Mutating a nanobody against a RelE family toxin

The target is a RelE family toxin from an Abiotrophia toxin-antitoxin system, and the binder is a nanobody. Nothing here has been tested in the laboratory: all structures and effects on binding are a model's predictions.

Target sequence: MTYSYEFTQKAEEDLEVILDYLTKELKNQQAAKKFLDALHECLKNLLVFPESGERVRNPYLPALGIRRKIIGHYIIYYAPYPKERKLRIIRLGHGLQDQAHLFMDLKSH

Starting design: QVQLVESGGGMVQPGGSLRLSCAASGFTVNRVNMAWVRRAPGKGPEWVSTITYNGDEIYYADSVKGRFTISRDNAKNTLYLQMNSLKPEDTALYYCARLRWTPDIQSVDFVYYWGQGTQVTVSS

Residues are numbered sequentially along each chain, without an antibody numbering scheme. The starting design sits across the target's helices and a neighboring strand. In CDR1, R31 lies against target L19, T23 and L36, with a salt bridge to D20 and a hydrogen bond to T23. In CDR2, Y53 meets target L36, D37 and H40. In CDR3, R98 pairs with target E16, W101 rests against target F7, L15 and L36, and P103 reaches the target's strand at S4 and Y5.

1. The first round combines Y53D and P103L. Y53 packs against target L36 and H40 and hydrogen-bonds to D37 and the L36 backbone, while P103 touches target S4 and Y5. The variant ranks lower, so the start remains the running best. The model cannot place it reliably. An aspartate near target D37 might be repelled, but the effects of the two mutations cannot be separated.

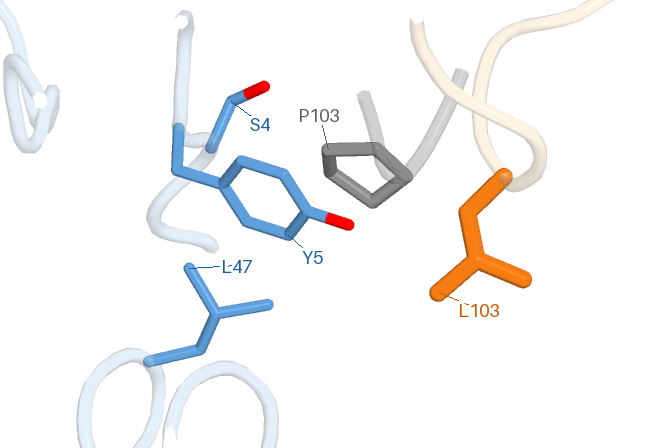
P103L, laid onto the starting pose near target S4, Y5 and L47, with the old side chain gray, the new one orange and target residues blue. These views use one predicted model apiece and draw its polar contacts as dashes; only those that persist from model to model count as bonds in the text.

2. T28D and R31L come together in CDR1. T28 has no lasting contact, while R31 touches target L19, D20, T23 and L36. This design is expected to be a far stronger binder and becomes the running best. D28 hydrogen-bonds to target Q29, L31 packs against target A32 and L36, and binder Y112 gains a hydrogen bond to target E16. Leucine probably suits this nonpolar patch well enough to offset the lost salt bridge, though the credit belongs to the pair.

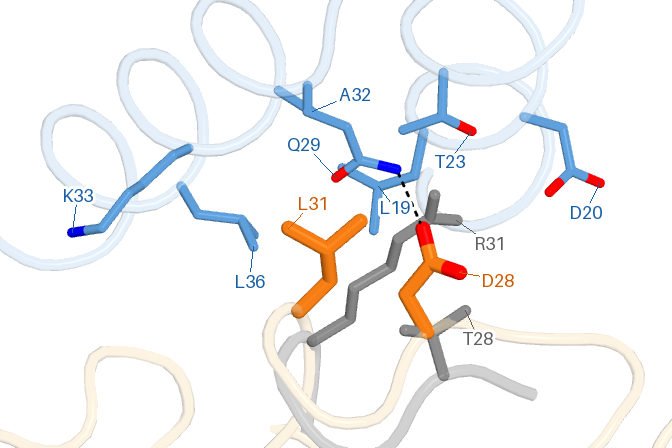
R31L and T28D with target L19, D20, T23, Q29, A32, K33 and L36.

3. Y53M replaces the tyrosine lying against target L36, D37 and H40. The calculation strongly disfavors it, and Y53 stays. No dependable pose emerges. Methionine is hydrophobic but has neither a flat ring nor a hydroxyl, which suggests that nonpolar bulk alone is insufficient here.

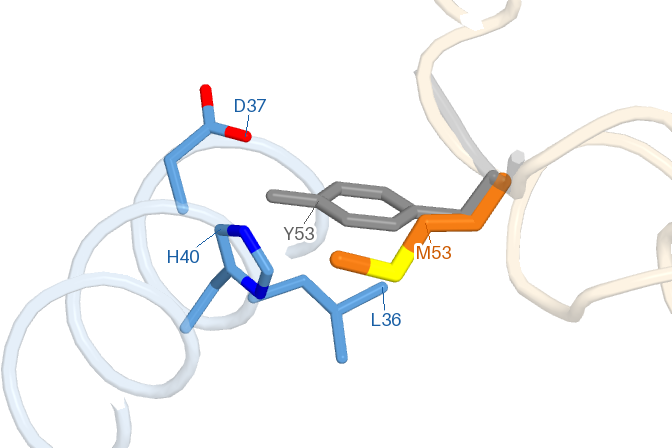
Y53M with target L36, D37 and H40.

4. Y112D changes a CDR3 tyrosine that hydrogen-bonds to target E16. The ranking is about the same, and the running best stands. D112 makes no stable contact, while binder W101 picks up target H40 and loses its backbone hydrogen bond to target E12. The tyrosine's bond apparently contributes little.

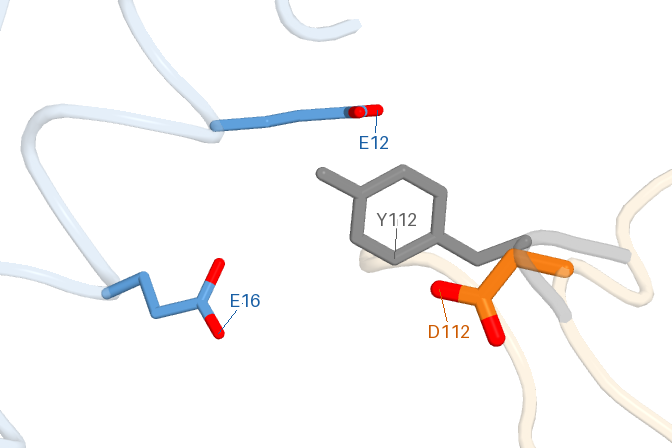
Y112D with target E12 and E16.

5. R100Y replaces a CDR3 arginine that only grazes target E12. By the model, the variant is less likely to bind, and it is set aside. Y100 packs against target E12, and binder F110 now touches target E6. These added contacts do not explain the decline.

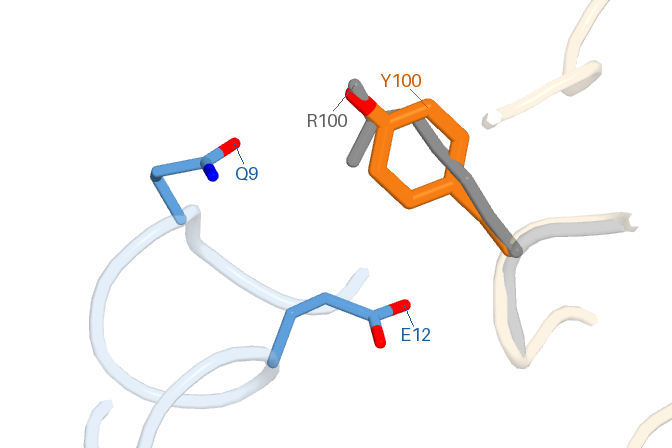
R100Y with target Q9 and E12.

6. V32Y enlarges a CDR1 residue that has no consistent contact with the target. The calculation favors it, making this the running best. Y32 packs against target L19, although binder Y112 loses its bond to target E16. The longer side chain probably reaches a hydrophobic surface that valine cannot.

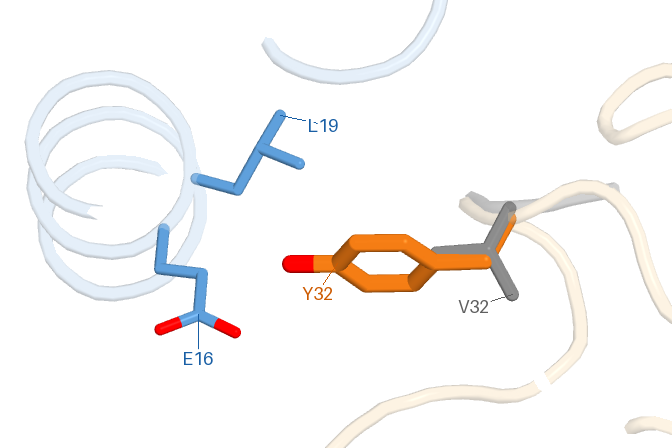
V32Y with target E16 and L19.

7. Y32T exchanges the ring resting on target L19 for a short, branched side chain. The result is expected to be a weaker binder, so Y32 is kept. T32 has no steady partner. Binder R100 gains a salt bridge to target E12, while binder W101 loses its backbone bond to that residue. Like valine, threonine seems too short to cover the target's leucine.

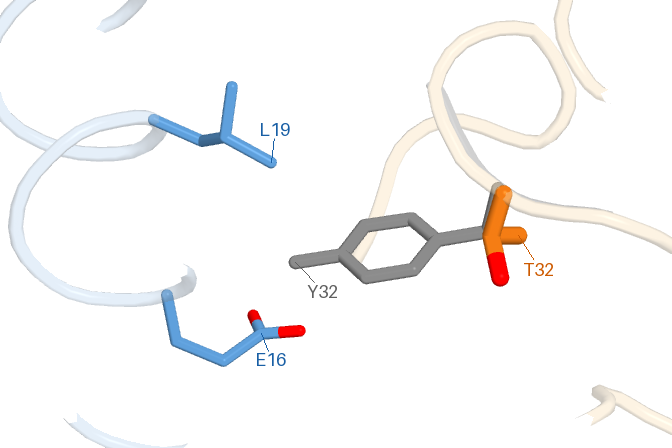
Y32T with target E16 and L19.

8. This round pairs W101R with P103L. W101 packs against target F7, L15 and L36 and bonds through its backbone to E12, while P103 touches target S4 and Y5. The pair ranks lower and is dropped. R101 contacts target F7, E12 and L15 but not L36, and L103 adds target L47. New hydrogen bonds reach the target backbone at Y5 and F7, while binder Y32 loses target L19. Putting a charge on a hydrophobic patch may cost more than those bonds return, though neither mutation is tested alone.

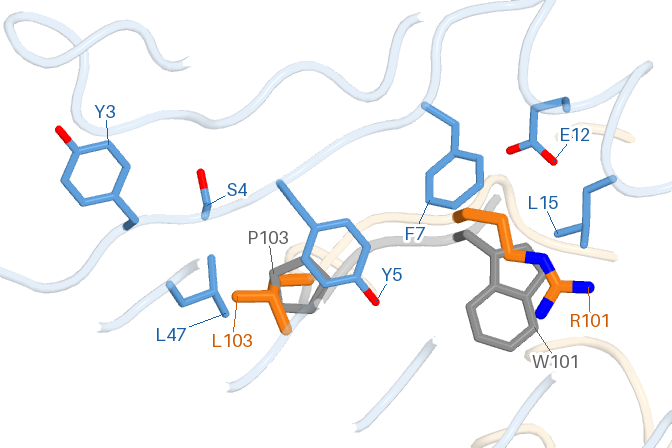
W101R and P103L with target Y3, S4, Y5, F7, E12, L15 and L47.

9. L99R alters a CDR3 leucine that just brushes target E12. It is disfavored by the calculation, and L99 remains. R99 finds no lasting partner, and binder Y112 stops packing against target E12. The leucine may help shape the loop, but the contacts leave the cause unclear.

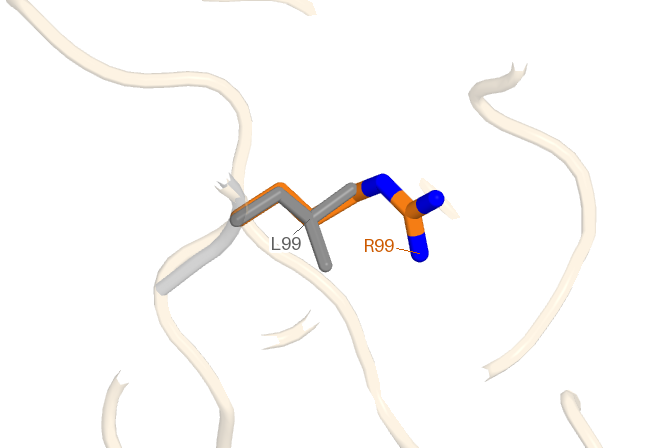
L99R, with no target residue close enough to be drawn.

10. Y53W and P103D change the tyrosine on target L36, D37 and H40 and the proline on target S4 and Y5. The model finds binding about as likely as before, and neither is carried forward. W53 keeps the packing and hydrogen-bonds to target H40 in place of L36 and D37. D103 keeps its packing and bonds to the target Y5 backbone, as does binder T102. Binder W101 adds a backbone bond to target F7 and contact with H40. Another aromatic ring may be acceptable at position 53, or a gain at one site may mask a loss at the other.

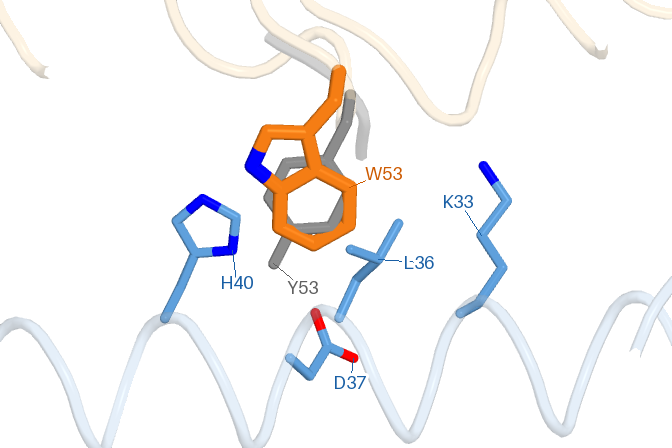
Y53W with target K33, L36, D37 and H40.

11. Y53S keeps a hydroxyl but removes the ring that meets target L36, D37 and H40. This variant ranks far lower, leaving the running best unchanged. S53 hydrogen-bonds to target H40 and, through its backbone, to target K33, but its packing is gone. Elsewhere, binder R100 pairs with target E12 and binder W101 touches target H40. These contacts apparently cannot replace the ring.

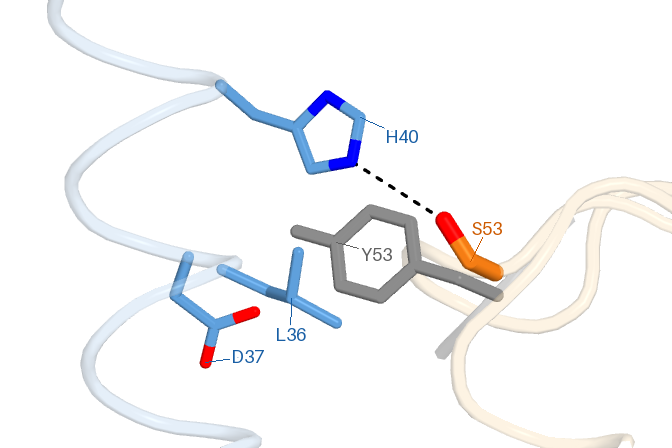
Y53S with target L36, D37 and H40.

12. P103T changes only the proline beside target S4 and Y5. The design is more likely to bind, by the model, and becomes the running best. T103 keeps those contacts, adds target L47 and hydrogen-bonds to the Y5 backbone through both its backbone and its side chain. Binder W101 gains a backbone bond to target F7 and packs against L39 and L43. Proline lacks a backbone NH, so replacing it probably lets CDR3 pair with the target's strand. Leucine and aspartate also allow this pairing in rounds 8 and 10, where companion mutations obscure their effects.

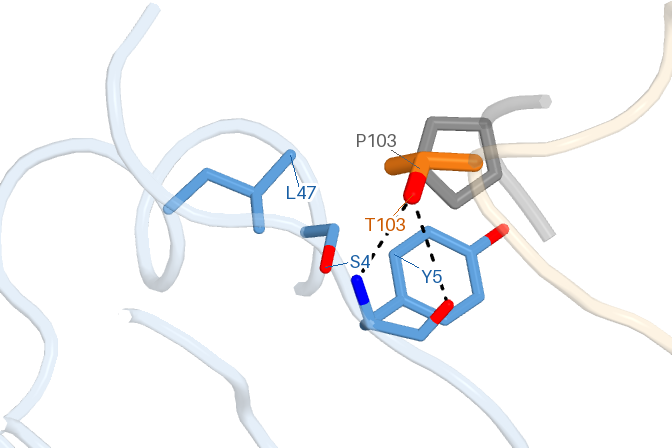
P103T with target S4, Y5 and L47.

13. R100H replaces an arginine that now packs against target F7 and E12 and hydrogen-bonds to Q9. The calculation shows no clear preference, so R100 stays. H100 packs against target E12 and hydrogen-bonds to it, perhaps trading one polar contact for another of similar value.

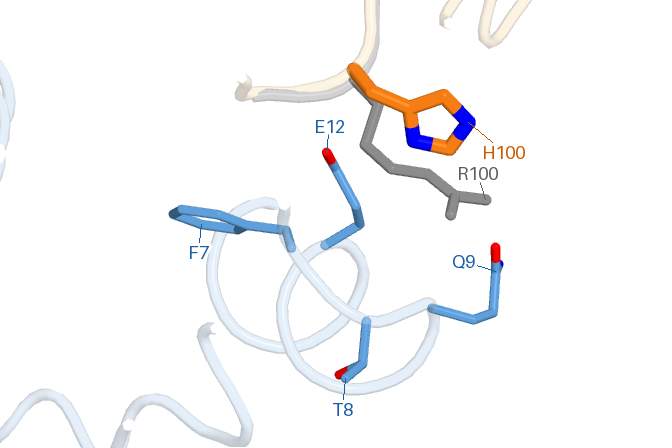
R100H with target F7, T8, Q9 and E12.

14. Y53T is combined with W101Q. Y53 contacts target L36, D37 and H40, while W101 covers target Y5, F7, L15, L36, L39 and L43 and bonds through its backbone to F7 and E12. The variant is expected to be a much weaker binder and is discarded. Its placement is uncertain. Losing both rings plausibly removes much of the hydrophobic packing, though each mutation's share is unknown.

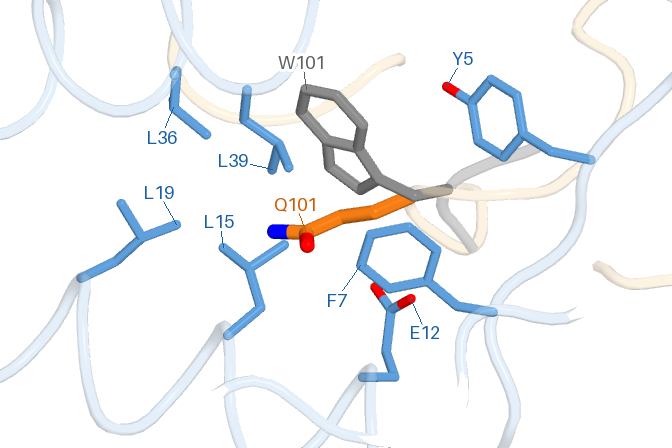
W101Q, laid onto the earlier design's pose, with target Y5, F7, E12, L15, L19, L36 and L39.

15. Y112A trims a tyrosine that now lies against target Q9 and E12 and hydrogen-bonds to Q9. It ranks about level with the running best and is not adopted. A112 makes no persistent contact, while binder R100 gains a bond to the target F7 backbone. As in round 4, this tyrosine appears dispensable.

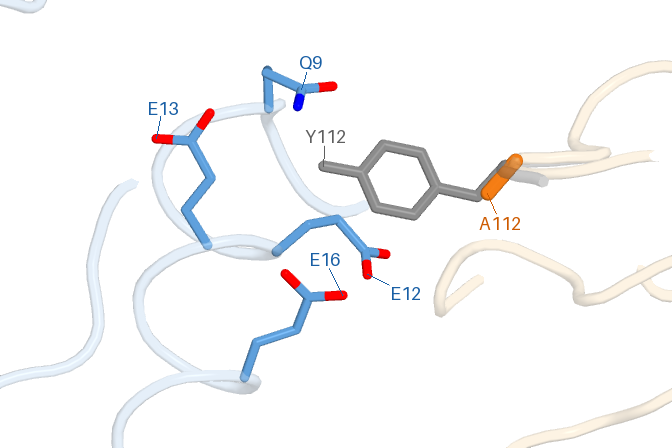
Y112A with target Q9, E12, E13 and E16.

16. F110Y adds a hydroxyl to the CDR3 ring touching target E6. Predicted binding is essentially unchanged, and F110 is retained. Y110 keeps the packing and hydrogen-bonds to target E6. The new bond may merely replace bonds to water.

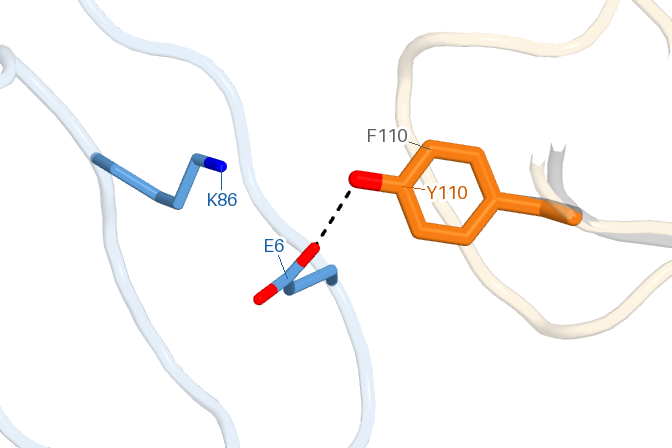
F110Y with target E6 and K86.

The best design overall comes from round 12 and carries T28D, R31L, V32Y and P103T. It is expected to be a far stronger binder than the start, and its interface is predicted with confidence.

Final design: QVQLVESGGGMVQPGGSLRLSCAASGFDVNLYNMAWVRRAPGKGPEWVSTITYNGDEIYYADSVKGRFTISRDNAKNTLYLQMNSLKPEDTALYYCARLRWTTDIQSVDFVYYWGQGTQVTVSS

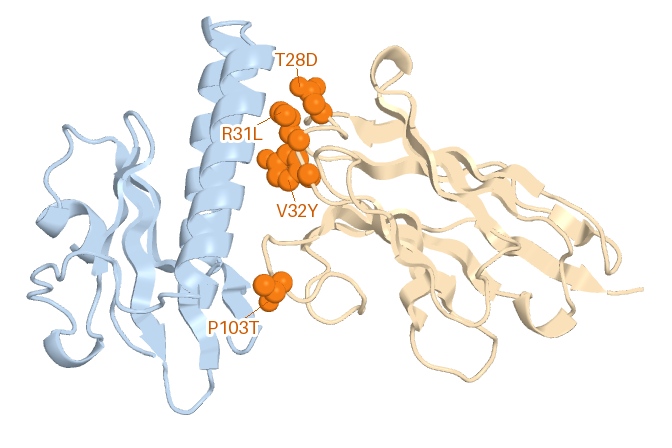
The whole final complex, with the target pale blue, the binder pale orange and the side chains that differ from the start as orange spheres.

Against this target, the predictions favor an interface built on aromatic side chains: binder Y53 on target L36, D37 and H40, and binder W101 on the hydrophobic surface around target F7, L15 and L36. The evidence for W101 is less direct, since it changes only alongside other mutations. In CDR1, they favor a ring at position 32 that reaches target L19, plus the pair of L31 on target A32 and L36 and D28 beside target Q29. In CDR3, they favor threonine over proline at position 103, where it can bond to the target's strand. Binder R98 forms a salt bridge to target E16, but its contribution is untested.

The calculations disfavor nonaromatic replacements at binder position 53, short side chains at 32, arginine at 99 and tyrosine at 100. They are largely indifferent to histidine at 100, tyrosine at 110 and loss of the ring at 112, so an extra contact in this region need not improve predicted binding.